Biochemist: The target is acyl carrier protein: MSETDVVVSPAEIPDLVCTLVRLVAPQKVDKVTPDLRLIGDLGFHSLALAELGFTIEDLFKLEAMTPEVAMSLERVEDIVRLIGGHVEDGSISLPDTFEVNSICARYGASWPAQG

The starting design is a 94-residue minibinder: SSLKEELDEVIEGVEDRSRQRSLRRILARIFDPDGDLLPSASLARPLRALIEALEELRDEALASAVAETYVRVKQRLTEEEAEAERAAREARAR

Predicted starting complex, target first:
Amino acid sequence: MSETDVVVSPAEIPDLVCTLVRLVAPQKVDKVTPDLRLIGDLGFHSLALAELGFTIEDLFKLEAMTPEVAMSLERVEDIVRLIGGHVEDGSISLPDTFEVNSICARYGASWPAQG
Amino acid sequence: SSLKEELDEVIEGVEDRSRQRSLRRILARIFDPDGDLLPSASLARPLRALIEALEELRDEALASAVAETYVRVKQRLTEEEAEAERAAREARAR
Repeated sequence: MSETDVVVSPAEIPDLVCTLVRLVAPQKVDKVTPDLRLIGDLGFHSLALAELGFTIEDLFKLEAMTPEVAMSLERVEDIVRLIGGHVEDGSISLPDTFEVNSICARYGASWPAQG
Repeated sequence: SSLKEELDEVIEGVEDRSRQRSLRRILARIFDPDGDLLPSASLARPLRALIEALEELRDEALASAVAETYVRVKQRLTEEEAEAERAAREARAR
């Protein structure tokens, strides 16, 4: 691990998840907050939920996030809880910033965002 | 080459830009830029998502072209599932 590849801290999980959701969301909003509903507030349809699931699985190396599981999650915070739970029980490790930005670059973005 | 090209044409006809974008991203998990299947043990999941999308499009408009593409995608999913089952059976026989 190089000095440029800082590992994401558990405290950063909510911000990271909100960023990923914002990048995939059909409804474009300036800021995604954990309380927003994926379908009702952000317009996620089944294809966008599948895309989000693949993105989450890629980044966190998580097998549990199928399109069906992603569709059962109502709010952004439910994803935060899912990821946080896996980190706490040791079933996954958090990525480094290089891995995060490899994904964000697909959407023309970076993380953390300025400001 | 011809399956990815057919899918690209179907996707170009999708009016909803959000659905079109998501389809392109899912397609990128199945095919490399040259139109060959990516070497992945998990192609079944993105293929299944693609099948669900094609079913919706078949019901909306471009029925005959989508139906032909749908059949080809379903056949590929069947092949992937058969290969996964064969590999699992061989692993248990050890």

Structural biologist: Every structure and outcome we discuss is a computed prediction, not an experimental result.

Biochemist: Would the binder's R45S variant bind better or worse than its parent, the starting design?

Structural biologist: Neither; it is predicted to bind about the same, so the parent stays. On binder helix 3, R45 rests against target F54, forms a salt bridge with E57 and hydrogen-bonds to the M65 backbone. Serine gives all that up, but binder R29 picks up a salt bridge to target E57, which may compensate.

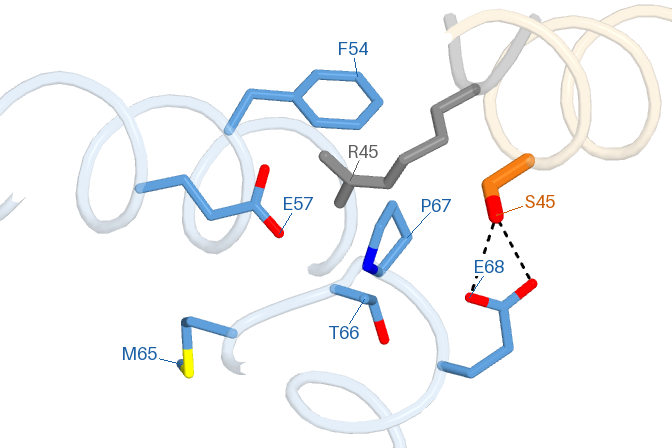
R45S with target F54, E57 and M65, showing the old side chain in gray, the new in orange and target residues in blue. In every panel, a dashed line is a polar contact in that particular model; only those that persist from model to model count as bonds in the text.

Biochemist: What does R25L do to the interaction?

Structural biologist: Nothing notable; the predicted interaction holds, and we keep the parent. R25, on binder helix 2, lies against target E51 and Y107, pairing with E51's charge and hydrogen-bonding to the R106 backbone. Leucine retains only the packing with E51, so those polar links seem individually dispensable.

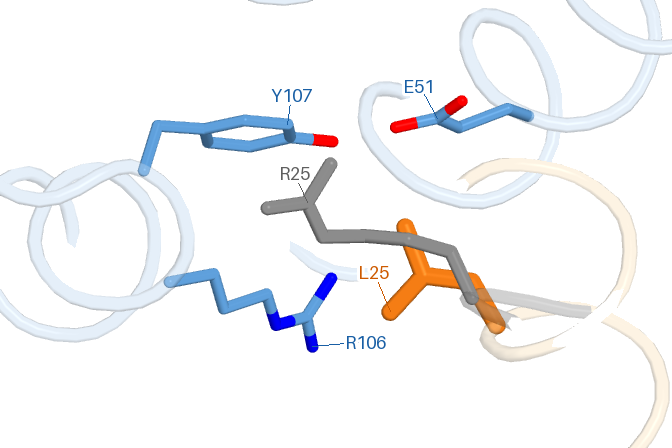
R25L with target E51, R106 and Y107.

Biochemist: Would the binder bind better or worse after R45M?

Structural biologist: Neither, it is expected to be similar, and R45 stays. Methionine preserves the contact with target F54 but loses the bonds to E57 and M65. Together with serine, it suggests that this position needs no charge.

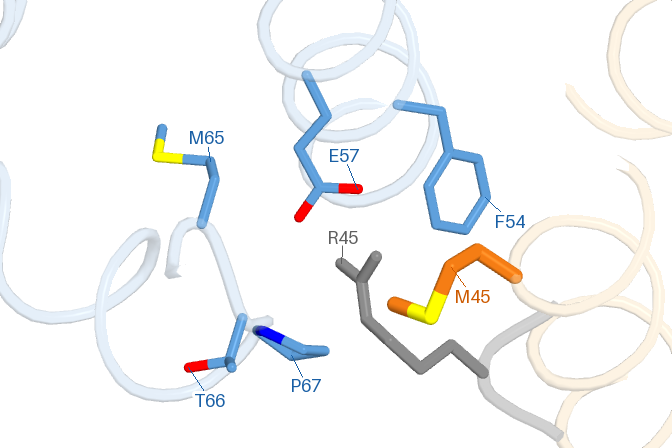
R45M with target F54, E57 and M65.

Biochemist: Does the P46M variant bind more tightly than the parent?

Structural biologist: Yes, it is predicted to bind more tightly, and it becomes the parent. Both residues meet target F54 from binder helix 3, but the longer, flexible methionine may fit the aromatic ring better. Elsewhere, binder I26 gains contact with target L47, while binder R21 loses a hydrogen bond to the target's V24 backbone.

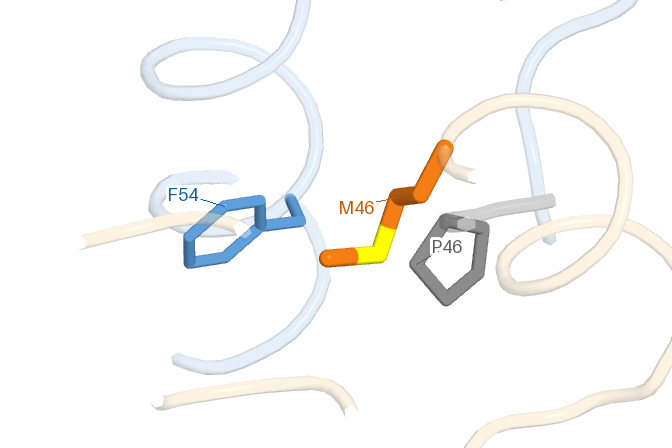
P46M with target F54.

Biochemist: What is the impact of R21L on binding strength?

Structural biologist: Computed binding strength decreases, so R21 stays. In this parent, the helix 2 arginine only grazes target A25 and P26, and leucine makes no lasting contact. Such a light touch doesn't readily explain the loss.

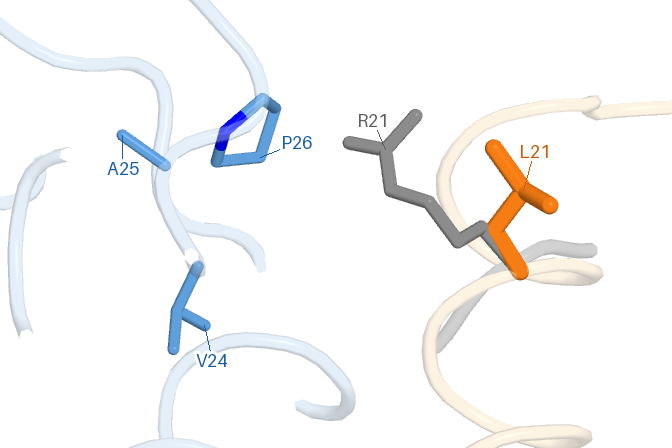
R21L with target V24, A25 and P26.

Biochemist: Would S22N bind better or worse than the parent?

Structural biologist: Far worse, by prediction, and it is dropped. S22, on binder helix 2, nestles against target L47 and hydrogen-bonds to E51. The variant cannot be placed reliably on the target, so its contacts are unknown. My inference is that asparagine is too bulky for a spot that suits a small hydroxyl.

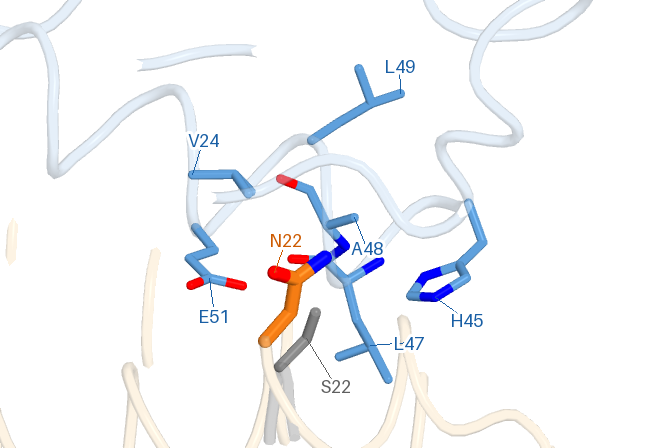
S22N laid onto the parent's pose, with target H45, L47, A48 and E51.

Biochemist: Tell me what R29H does to the interaction.

Structural biologist: It loosens the modelled interaction, so we keep R29. From binder helix 2, arginine leans on target F54 and forms a salt bridge with D58, despite the positive R106 nearby. Histidine instead sits against target T55 and hydrogen-bonds to it, R106 and Y107. Binder S40 gains a hydrogen bond to target D58, while binder I26 leaves target L47. The new bonds apparently don't repay the lost packing and charge pairing.

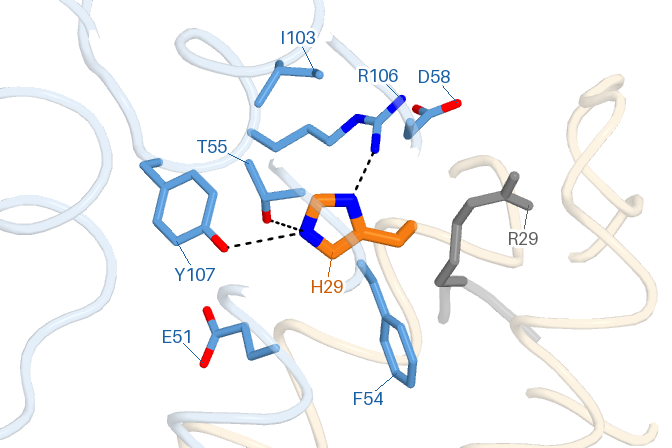
R29H with target F54, T55, D58, R106 and Y107.

Biochemist: Would binding be better or worse after L50I?

Structural biologist: Better, the prediction says, and this is the new parent. Leucine on binder helix 3 has no persistent target contact, and isoleucine just brushes target L47. Binder R21 also regains its hydrogen bond to target V24. The branched side chain may adjust how the binder's helices sit, though the contacts don't establish that.

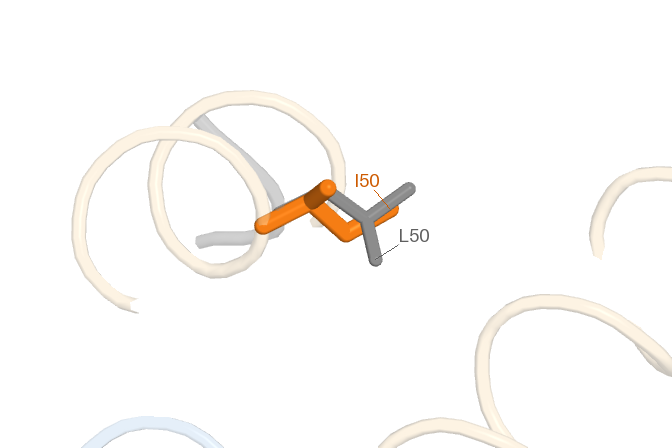
L50I, with no target residue close enough to draw.

Biochemist: Does the I26V variant bind more tightly than that parent?

Structural biologist: No; predicted binding is far weaker, and I26 stays. This helix 2 isoleucine touches both L47 and F54 of the target, whereas valine, one carbon smaller, scarcely reaches L47 and E51. The pose shifts, binder S18 leaves target P26, and binder R21 and R25 lose their hydrogen bonds to the target backbone. That extra nonpolar bulk probably helps seat the whole helix.

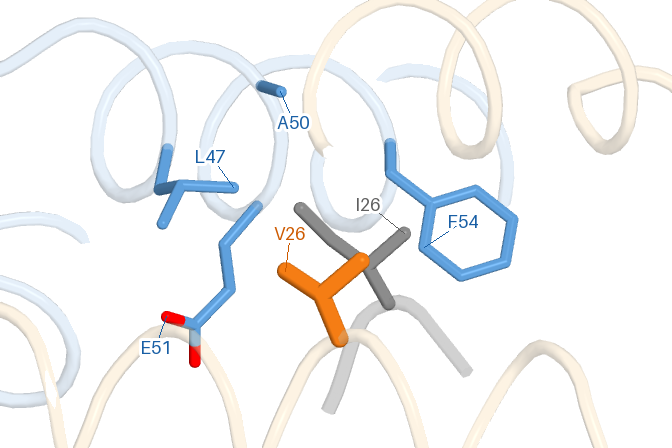
I26V with target L47, A50, E51 and F54.

Biochemist: How does A49S affect binding strength?

Structural biologist: Predicted strength decreases, so the substitution is discarded. Alanine on binder helix 3 lightly touches target S46, L47 and A50. Serine contacts target F54 instead, and binder R21 loses its bond to target V24. A hydroxyl may be costly to bury beside this largely nonpolar surface.

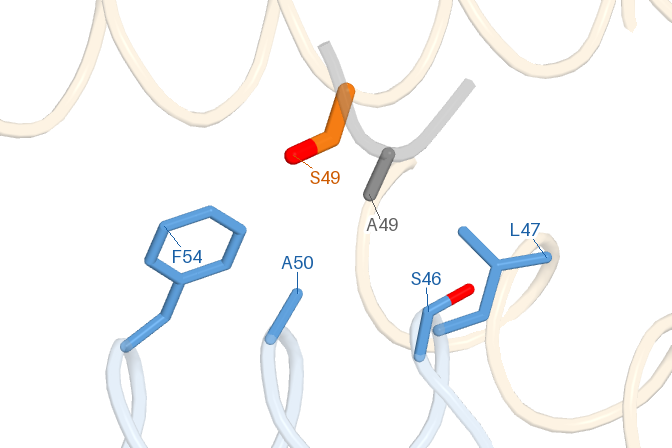
A49S with target S46, L47, A50 and F54.

Biochemist: Would the R21F variant bind better or worse than the parent?

Structural biologist: Far worse in the prediction, so the parent stands. Here binder R21 hydrogen-bonds to the target's V24 backbone and forms a salt bridge with E51. Phenylalanine can do neither and finds no stable contact, while binder R25 loses its bond to target R106. With leucine also faring poorly, the position seems to prefer a long polar side chain to a hydrophobic one.

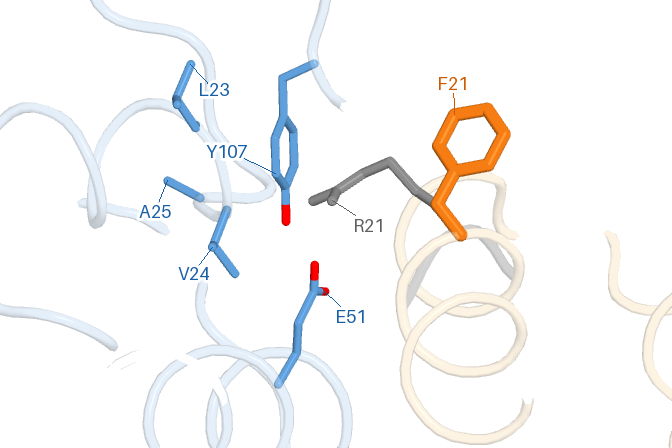
R21F with target V24, A25, E51 and Y107.

Biochemist: What does S42K do to the interaction?

Structural biologist: Nothing notable; the computed interaction holds, and S42 stays. Serine on binder helix 3 hydrogen-bonds to target E57. Lysine instead lies along target F54, bonds to its backbone and pairs with D58. Binder R45 gains contact with F54, while binder R29 loses it and nears the like charge of target R106. Binder R25 also loses its salt bridge to target E51, and binder I26 its contact with target L47. The gains and losses plausibly cancel.

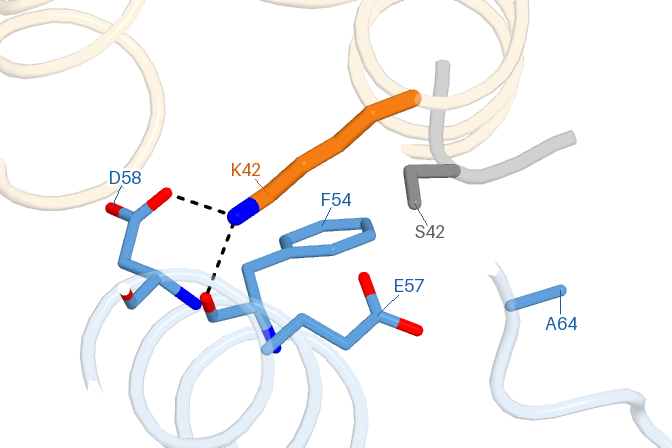
S42K with target F54, E57, D58 and A64.

Biochemist: Would the binder do better or worse after L37P?

Structural biologist: Better, as modelled, and it becomes the parent. Neither residue in this binder loop keeps contact with the target, and binder R21 and R25 actually lose their hydrogen bonds to the target backbone. The contacts therefore don't explain the gain. Proline might stiffen the loop in a useful shape.

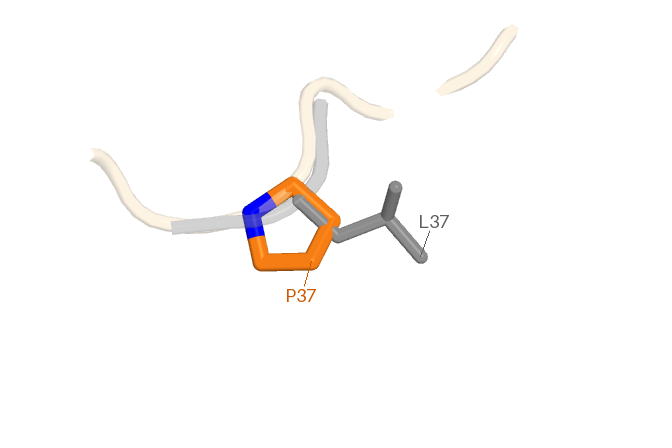
L37P, with no target residue near enough to show.

Biochemist: Does A87R bind more tightly than the parent?

Structural biologist: No, predicted binding is essentially unchanged, and it isn't carried forward. On binder helix 4, neither alanine nor arginine engages the target, so the added charge presumably has nothing to pair with there.

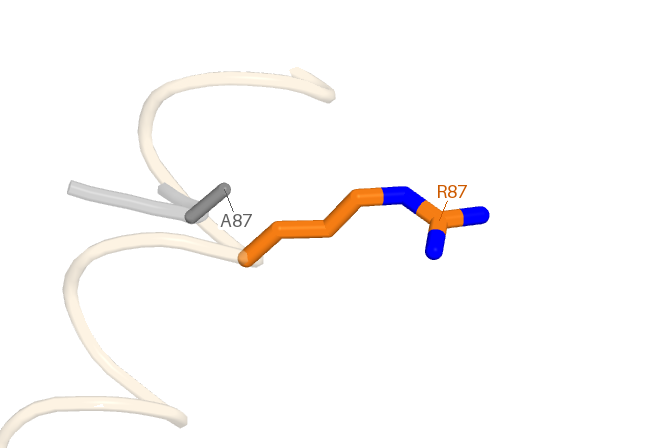
A87R, with no target residue within drawing range.

Biochemist: What impact does R19L have on binding strength?

Structural biologist: Expected binding strength falls sharply, so R19 stays. On binder helix 2, arginine lies against target H45 and L47, and leucine keeps only L47. Binder R25, S42 and R45 lose their polar links to target E51, E57 and M65, respectively, and binder R29 approaches the positive target R106. Reaching H45 may help hold the wider interface in register.

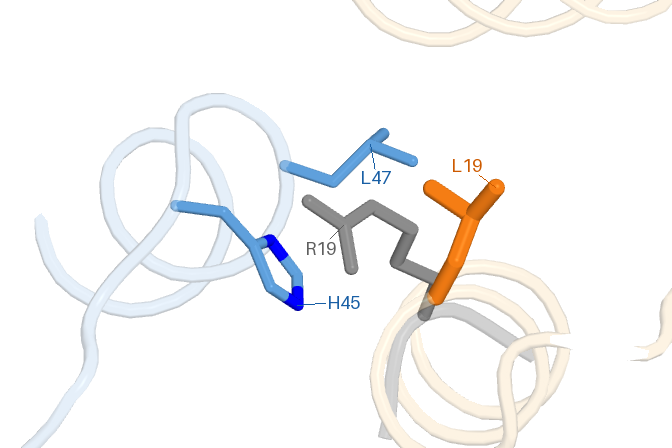
R19L with target H45 and L47.

Biochemist: Would A84Y bind better or worse than the parent?

Structural biologist: Neither; the prediction is about the same, and the parent stays. This is another site on binder helix 4, and the large tyrosine ring makes no more lasting contact with the target than alanine does.

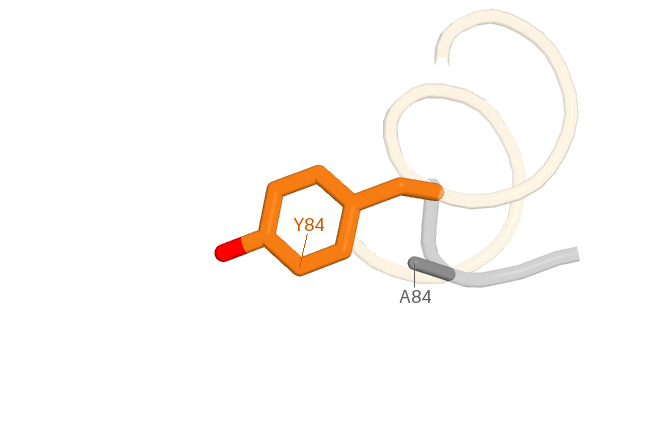
A84Y, with no target residue close enough to appear.

Biochemist: Which design is best overall?

Structural biologist: The one carrying P46M, L50I and L37P, which is predicted to bind far better than the start, with a confidently modelled interface. Its sequence is: SSLKEELDEVIEGVEDRSRQRSLRRILARIFDPDGDPLPSASLARMLRAIIEALEELRDEALASAVAETYVRVKQRLTEEEAEAERAAREARAR

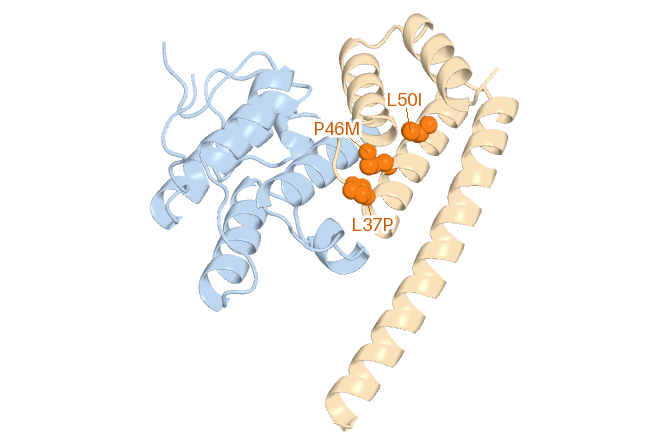
The final complex, with the target pale blue, the binder pale orange and the L37P, P46M and L50I side chains as orange spheres.

Biochemist: So what does this target want from a binder?

Structural biologist: The predictions favor nonpolar cover for target L47 and F54, bordered by polar partners for its acidic E51 and D58. Binder helix 2 carries much of the interface: a long arginine at 19 reaching target H45, a small serine at 22, a full-sized isoleucine at 26, and arginines at 21 and 29. On helix 3 they favor methionine at 46, alanine at 49 and isoleucine at 50, along with proline at 37 in the loop. Binder positions 25, 42, 45, 84 and 87 tolerate the single substitutions tried, so a salt bridge isn't automatically essential. The predictions argue against enlarging 22, shrinking 26, adding a hydroxyl at 49, placing histidine at 29, or making 19 or 21 hydrophobic.